Mutations in a nanobody designed against a SocA domain protein

The target is the type II toxin-antitoxin system antitoxin SocA domain-containing protein of Mesomycoplasma lagogenitalium.

Target sequence: MNKFKPISALLFFETFLKYCNLKKFKDWNLLTWQQKMLFFTHWAVLKKFDISLFKEEFKAFYFGTNILEVFWKQKYTVFKSEDIEKTTESKIKRELSDKFNIEDKIIDYILSVWNKLGNLTREELVILAHQLNSWKDIYDENSVGKTITNNKMKEDNLDILEKYLDIK

Starting nanobody, numbered sequentially along the chain: QVQLVESGGGLVQAGGSLRLSCAASGYISGDYVFGWYRQAPGKERELVAGIDFGGRNTYYADSVKGRFTISRDNAKNTVYLQMNSLKPEDTAVYYCAAHYLLDYGLDYWGQGTQVTVSS

Computed backbone of the complex, before any changes:
């Protein structure tokens, strides 16, 4: 039985940025939007396939979930628009499959999640994250930055979102 | 109204140690993270180490891993950088910063403290 090996969220995002022309999404260049899209990608894949997609841990802060390793790199890495190129869906799928060894059905699902959530603003994504019990149960204003584990995420039950993302 | 004040810099021989302190005045919310940065003459400012408000999650640049340790004392509202096994290439002005984790909110910077490592 081969286990999926979790991948770098930063490298995944850089690959997505390069090939998916994220500029079509309203808030694509905002750090908060990027962080929430990474979280919901991981969360949705975990809920749908029971697979831990990213190796980094998600931490609970007031404005939702955050990968601190990614934050430090985002702060000092400029994703330049000249590196962005819209390509065909088949090229995106091949690049993700080759780079990360992800099955096509999971890649198709990830693309579906981004198409469904990507036009939400950073504020809307924060509101959505705040409705998850995994965030509500772990966030502690007196001890911020606690880890939201995969087990806590699997326990989330937000029917409207799960139906919208084809989990249920 | 947050001010960050660095201290602990100075002249030290290669192989030596220094401990930098960054004292914060005023209220800083738990959604801030703290970083130590350095800038050598003619070079860009670079992140050296980072820590969250709770002191739970740390980050280190590859060039300082195993030699530098960042920590935070919540009671004193102070972030520390313990610098061991110092090298001449560690010579720089060291800055403390506080960053809000979202796209808005104020970043705060100290005025810097000089660290000079002689061979």

Every structure and binding outcome here is a computed prediction, and nothing has been measured.

1. The first mutant carries D52E in CDR2, where the aspartate only grazes target F61, L68, V144 and G145. Were the binder to take on this mutation, the predicted result would be weaker binding, so the starting design remains the reference. E52 rests against target L68, and binder N57 loses its hydrogen bond to the target G145 backbone. The longer side chain may unsettle its own loop.

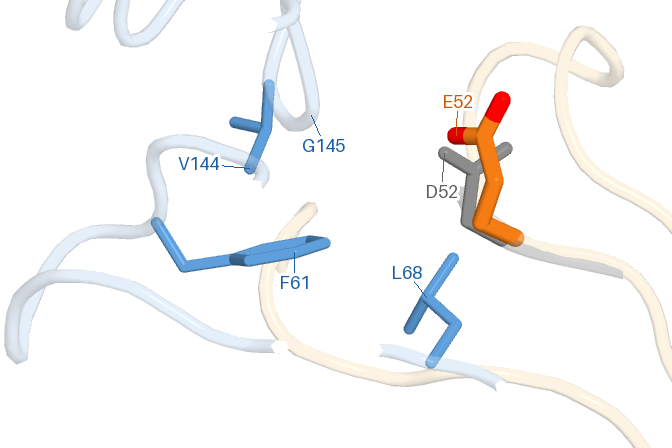
D52E near target F61, L68, V144 and G145, with the old side chain in gray, the new one in orange and target residues in blue. Throughout, dashed lines are the polar contacts of just the one model drawn; the text follows the consensus of the predictions, so the two can differ.

2. G30R/D31G/G54S spans CDR1 and CDR2. Binder G30 lightly touches target F61 and V144, D31 lies against target Y62 and hydrogen-bonds to its backbone, and G54 has no stable contact. Compared with the reference, the mutant produces tighter predicted binding and replaces it. R30 meets target E141 and V144, S54 meets target S143 and V144, and they hydrogen-bond to the E141 and V144 backbones, respectively. Binder R56 adds a bond to the target S143 backbone, while G31 has no lasting partner. A better grip on this target loop probably explains the gain, though this mutant cannot apportion the credit.

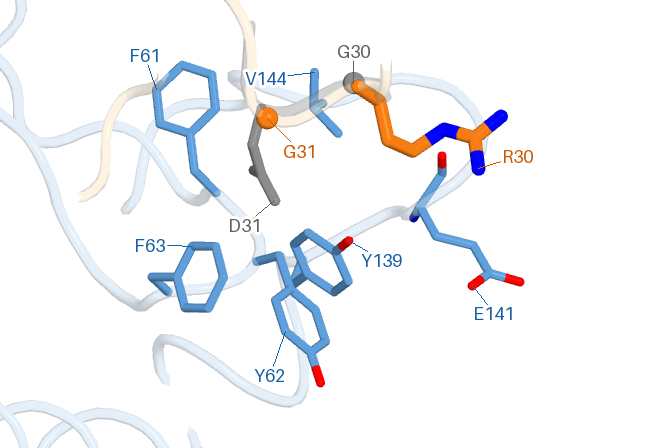
G30R and D31G with target F61, Y62, F63, Y139, E141 and V144.

3. D103N alters a CDR3 aspartate that touches target L30 and L31, hydrogen-bonds to T32 and to the L31 and T32 backbone, and forms a salt bridge with R122. If the binder undergoes this mutation, its complex is predicted to form far less readily. N103 merely brushes target R122, although the backbone of binder L102 gains a bond to target T32. Asparagine is nearly the same size as aspartate, so the loss likely reflects the missing charge and acceptor oxygen.

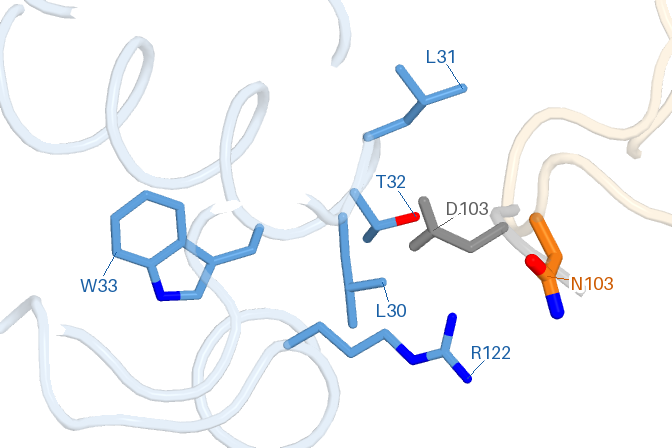
D103N with target L30, L31, T32, W33 and R122.

4. D103F puts an aromatic ring in place of the same aspartate, beside target L30, L31, T32 and R122. The expected result is a large loss of binding. F103 lies against target R122, binder Y104 shifts from R122 to target L31 and Q74, and the binder L102 backbone again bonds to target T32. Nonpolar contact apparently cannot replace the aspartate's polar network.

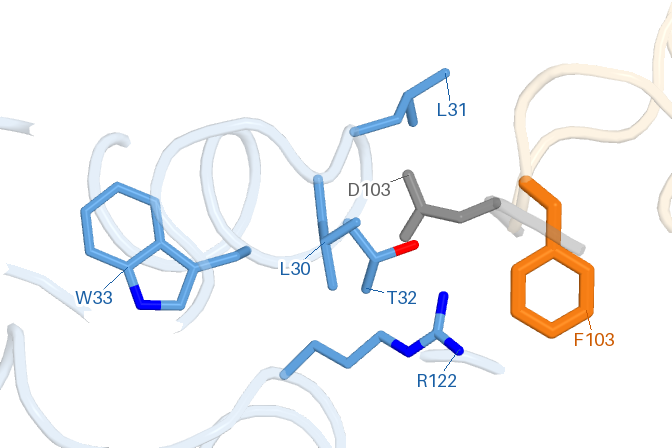
D103F with target L30, L31, T32, W33 and R122.

5. G31D returns aspartate to a CDR1 position where glycine makes no consistent contact. Compared with the reference, it produces tighter modelled binding and is carried forward. D31 now sits against target F63 instead of its original partner, Y62. This contact, or a less flexible loop, may account for the gain, and removing the aspartate was probably not what helped mutant 2.

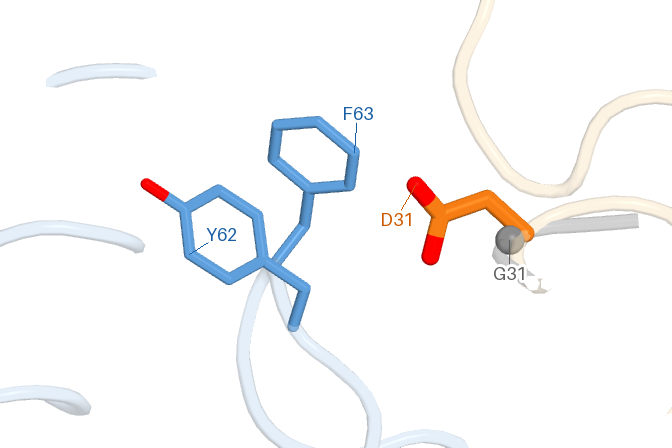
G31D with target Y62 and F63.

6. D31H/D103Y/Y104F changes binder D31, which touches target F63, D103, with its network around target L31, T32 and R122, and Y104, which touches target L30 and R122. With these mutations, the complex is predicted to form far less readily. H31 moves to target Y62, F104 moves to target L31 and Q74, and Y103 keeps only glancing contacts. Given mutants 3 and 4, losing D103 could explain the result, leaving the other two effects unknown.

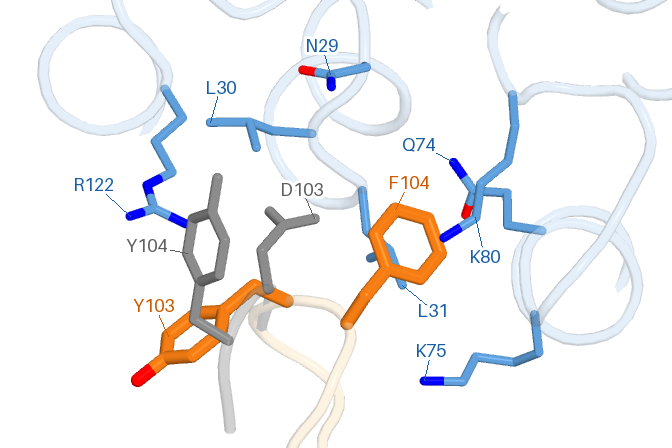
D103Y and Y104F with target residues including L30, L31, Q74 and R122.

7. L102E replaces a CDR3 leucine that lies against target T32 and F63. Were the binder to take it on, the predicted result would be improved binding, and this mutant becomes the reference. E102 keeps both contacts and adds a hydrogen bond to target T32 and a salt bridge with target R122. Binder D103 gives up its own salt bridge but still touches R122. Glutamate seems to suit the site because its methylene groups preserve packing while its carboxylate reaches polar partners.

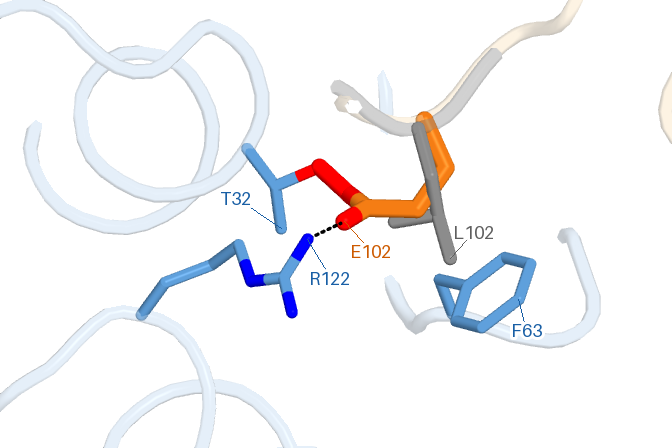
L102E with target T32, F63 and R122.

8. V33W enlarges a CDR1 valine that rests on target helix residues F71 and W72. Compared with the reference, it produces looser predicted binding. W33 retains those partners and also reaches target F61 and L68, while binder D103 regains its salt bridge with target R122. These contacts do not explain the loss, though the indole may be too bulky to fit comfortably.

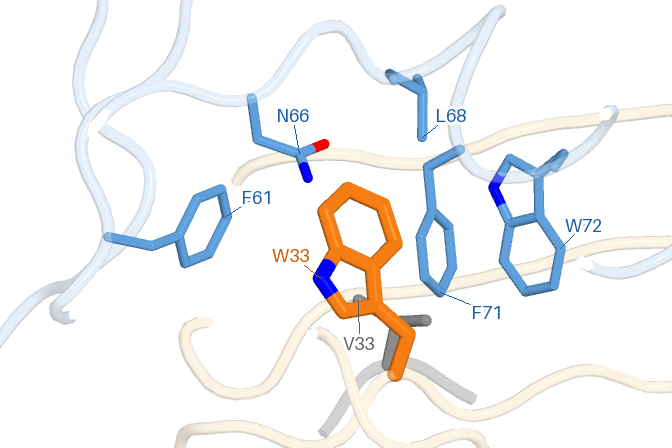
V33W with target F61, N66, L68, F71 and W72.

9. F53Y/Y100D/G105D involves CDR2 and CDR3. Binder F53 grazes target V144, Y100 lies against target F63, and G105 has no regular partner. If the binder undergoes these mutations, the complex is expected to form far less readily. Y53 and D105 gain nothing, and D100 leaves F63 and only skims target L31 and F71. Binder E102 loses its salt bridge with target R122, although binder D31 picks up target F61 and Y62. The lost ring and extra charge in an already acidic CDR3 are both plausible causes.

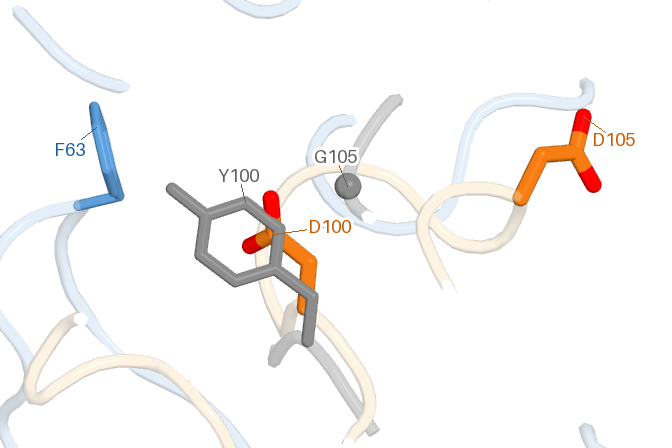
Y100D and G105D with target F63.

10. D31Y/D52F/N57E replaces binder D31 and D52, which touch target F63 and F61 respectively, and N57, which touches target L68 and hydrogen-bonds to K59 and the G145 backbone. The computed result is a large loss of binding. Y31 hydrogen-bonds to target Y139, F52 contacts target F61 and L68, and E57 forms a salt bridge with target K59. However, binder positions 54, 56 and 57 all lose their bonds to the target backbone from S143 to G145, which may outweigh the additions.

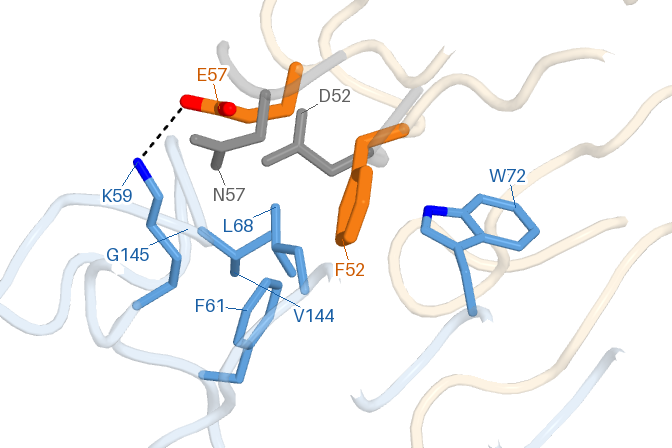
N57E and D52F with target K59, F61, L68, W72, V144 and G145.

11. Y104R changes a CDR3 tyrosine that leans on target R122. Compared with the reference, it produces roughly equivalent predicted binding and is not kept. R104 forms a salt bridge with target E123 but sits near the like-charged R122, and binder E102 loses its contacts with target T32. The gains and costs appear to cancel.

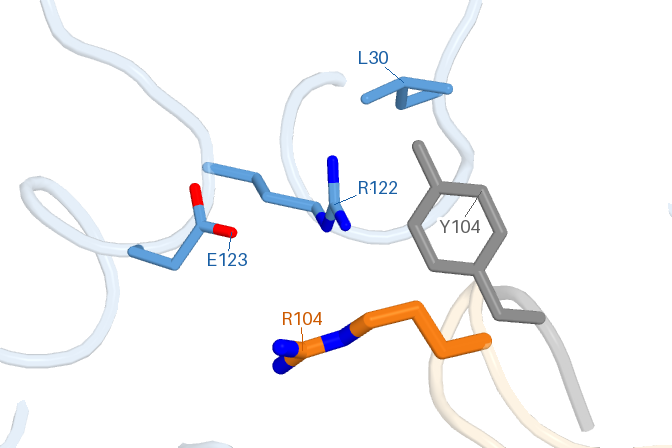
Y104R with target L30, R122 and E123.

12. H99G removes a CDR3 side chain that lies against target F71, W72 and K75. If the binder undergoes this mutation, the complex is predicted to form less readily. G99 scarcely reaches F71 and K75. New contacts elsewhere, including a bond from the binder F34 backbone to target W72, seem not to compensate for the ring's lost packing against the helix.

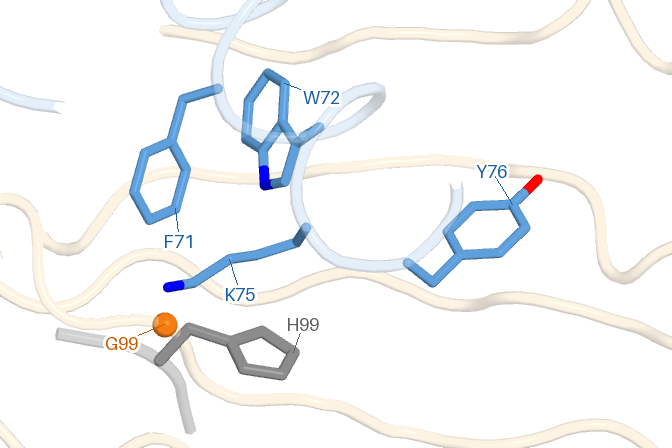
H99G with target F71, W72, K75 and Y76.

13. E102L/Y104D/D107W rearranges the charges of CDR3. Binder E102 engages target T32, F63 and R122, Y104 touches R122, and D107 forms a salt bridge with target K75. The predicted result is a large loss of binding. L102 keeps only F63, and W107 makes just marginal contacts. D104 bonds to the target L31 and T32 backbone and pairs with R122, while binder D103 loses target L30. The new aspartate may compete for D103's site, but its effect cannot be separated from the loss of the two original salt bridges.

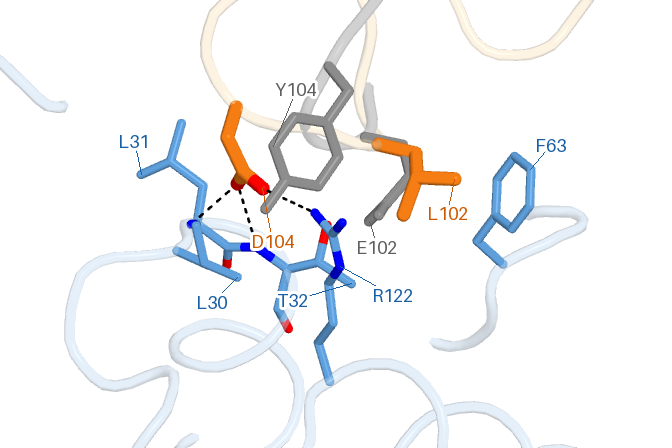
E102L and Y104D with target L30, L31, T32, F63 and R122.

14. D103T replaces the aspartate that now touches target L30, L31 and R122 and bonds to the L31 and T32 backbone. With threonine there, the modelled complex forms less readily. T103 makes only a bond from its backbone to target K75, and binder Y100 and Y104 lose target F63 and R122, respectively. The drop is smaller than for asparagine or phenylalanine, perhaps because binder E102 now supplies a nearby negative charge.

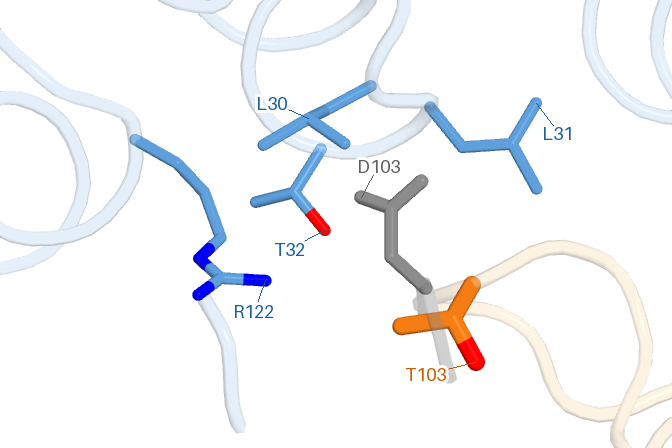
D103T with target L30, L31, T32 and R122.

15. F34P/G35R/S54D alters two CDR1 residues that graze target W72, plus the CDR2 serine that holds target S143 and V144. Compared with the reference, it produces much looser predicted binding. R35 bonds to the target F71 and W72 backbone and touches K75, but P34 and D54 have no stable contacts, and binder R56 loses its bond to the target S143 backbone. Release of that target loop may contribute, as may distortion of the nanobody by proline or the bulky arginine.

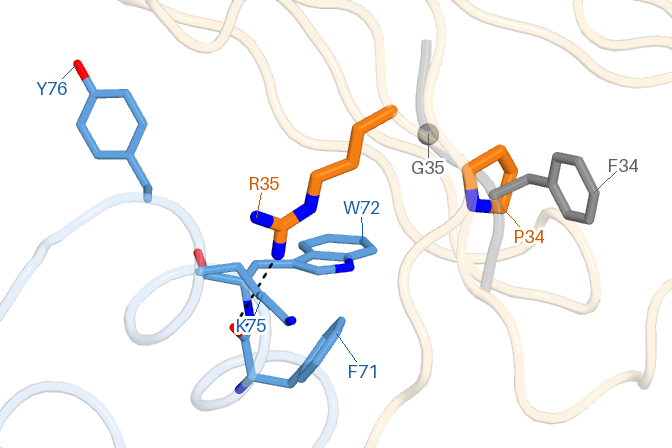
G35R and F34P with target F71, W72, K75 and Y76.

16. R30G removes the CDR1 arginine that touches target E141 and V144 and bonds to the E141 backbone. Were the binder to take it on, predicted binding would be essentially unchanged, so the reference keeps R30. G30 only brushes target F61 and V144. The arginine's contacts thus seem dispensable, which points indirectly to G54S as the useful mutation in mutant 2.

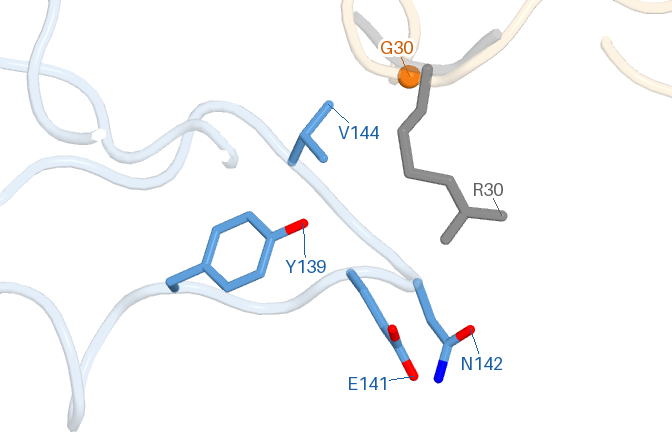
R30G with target Y139, E141, N142 and V144.

The best design overall is mutant 7, which differs from the start by G30R/G54S/L102E. It is predicted to bind far better than the starting nanobody, and its interface is modelled with confidence.

Final sequence: QVQLVESGGGLVQAGGSLRLSCAASGYISRDYVFGWYRQAPGKERELVAGIDFSGRNTYYADSVKGRFTISRDNAKNTVYLQMNSLKPEDTAVYYCAAHYLEDYGLDYWGQGTQVTVSS

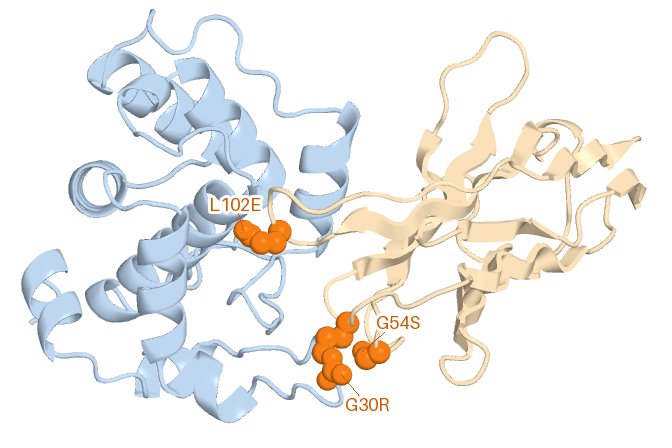
The final complex, with the target in pale blue, the binder in pale orange and the side chains of G30R/G54S/L102E as orange spheres.

Against this target, the predictions favor an acidic pair in CDR3: glutamate at 102 to engage target T32 and R122, and aspartate at 103 to hold the target L31 and T32 backbone. Every replacement tried at 103 fares worse. In CDR2, they favor polar side chains, with binder S54, R56 and N57 bonding along the target backbone from S143 to G145, and aspartate over glutamate at 52.

At target F71 and W72, the models prefer moderately sized packing residues, with valine over tryptophan at binder position 33 and histidine over glycine at 99. Aspartate is preferred to glycine at binder position 31. Binder Y100 against target F63 and binder D107 paired with target K75 look worth keeping, although both are changed only in combination. Binder positions 30 and 104 tolerate glycine and arginine, respectively. The predictions argue against neutralizing the acidic pair, loosening CDR2 from the target loop, or adding bulk simply to make more contacts.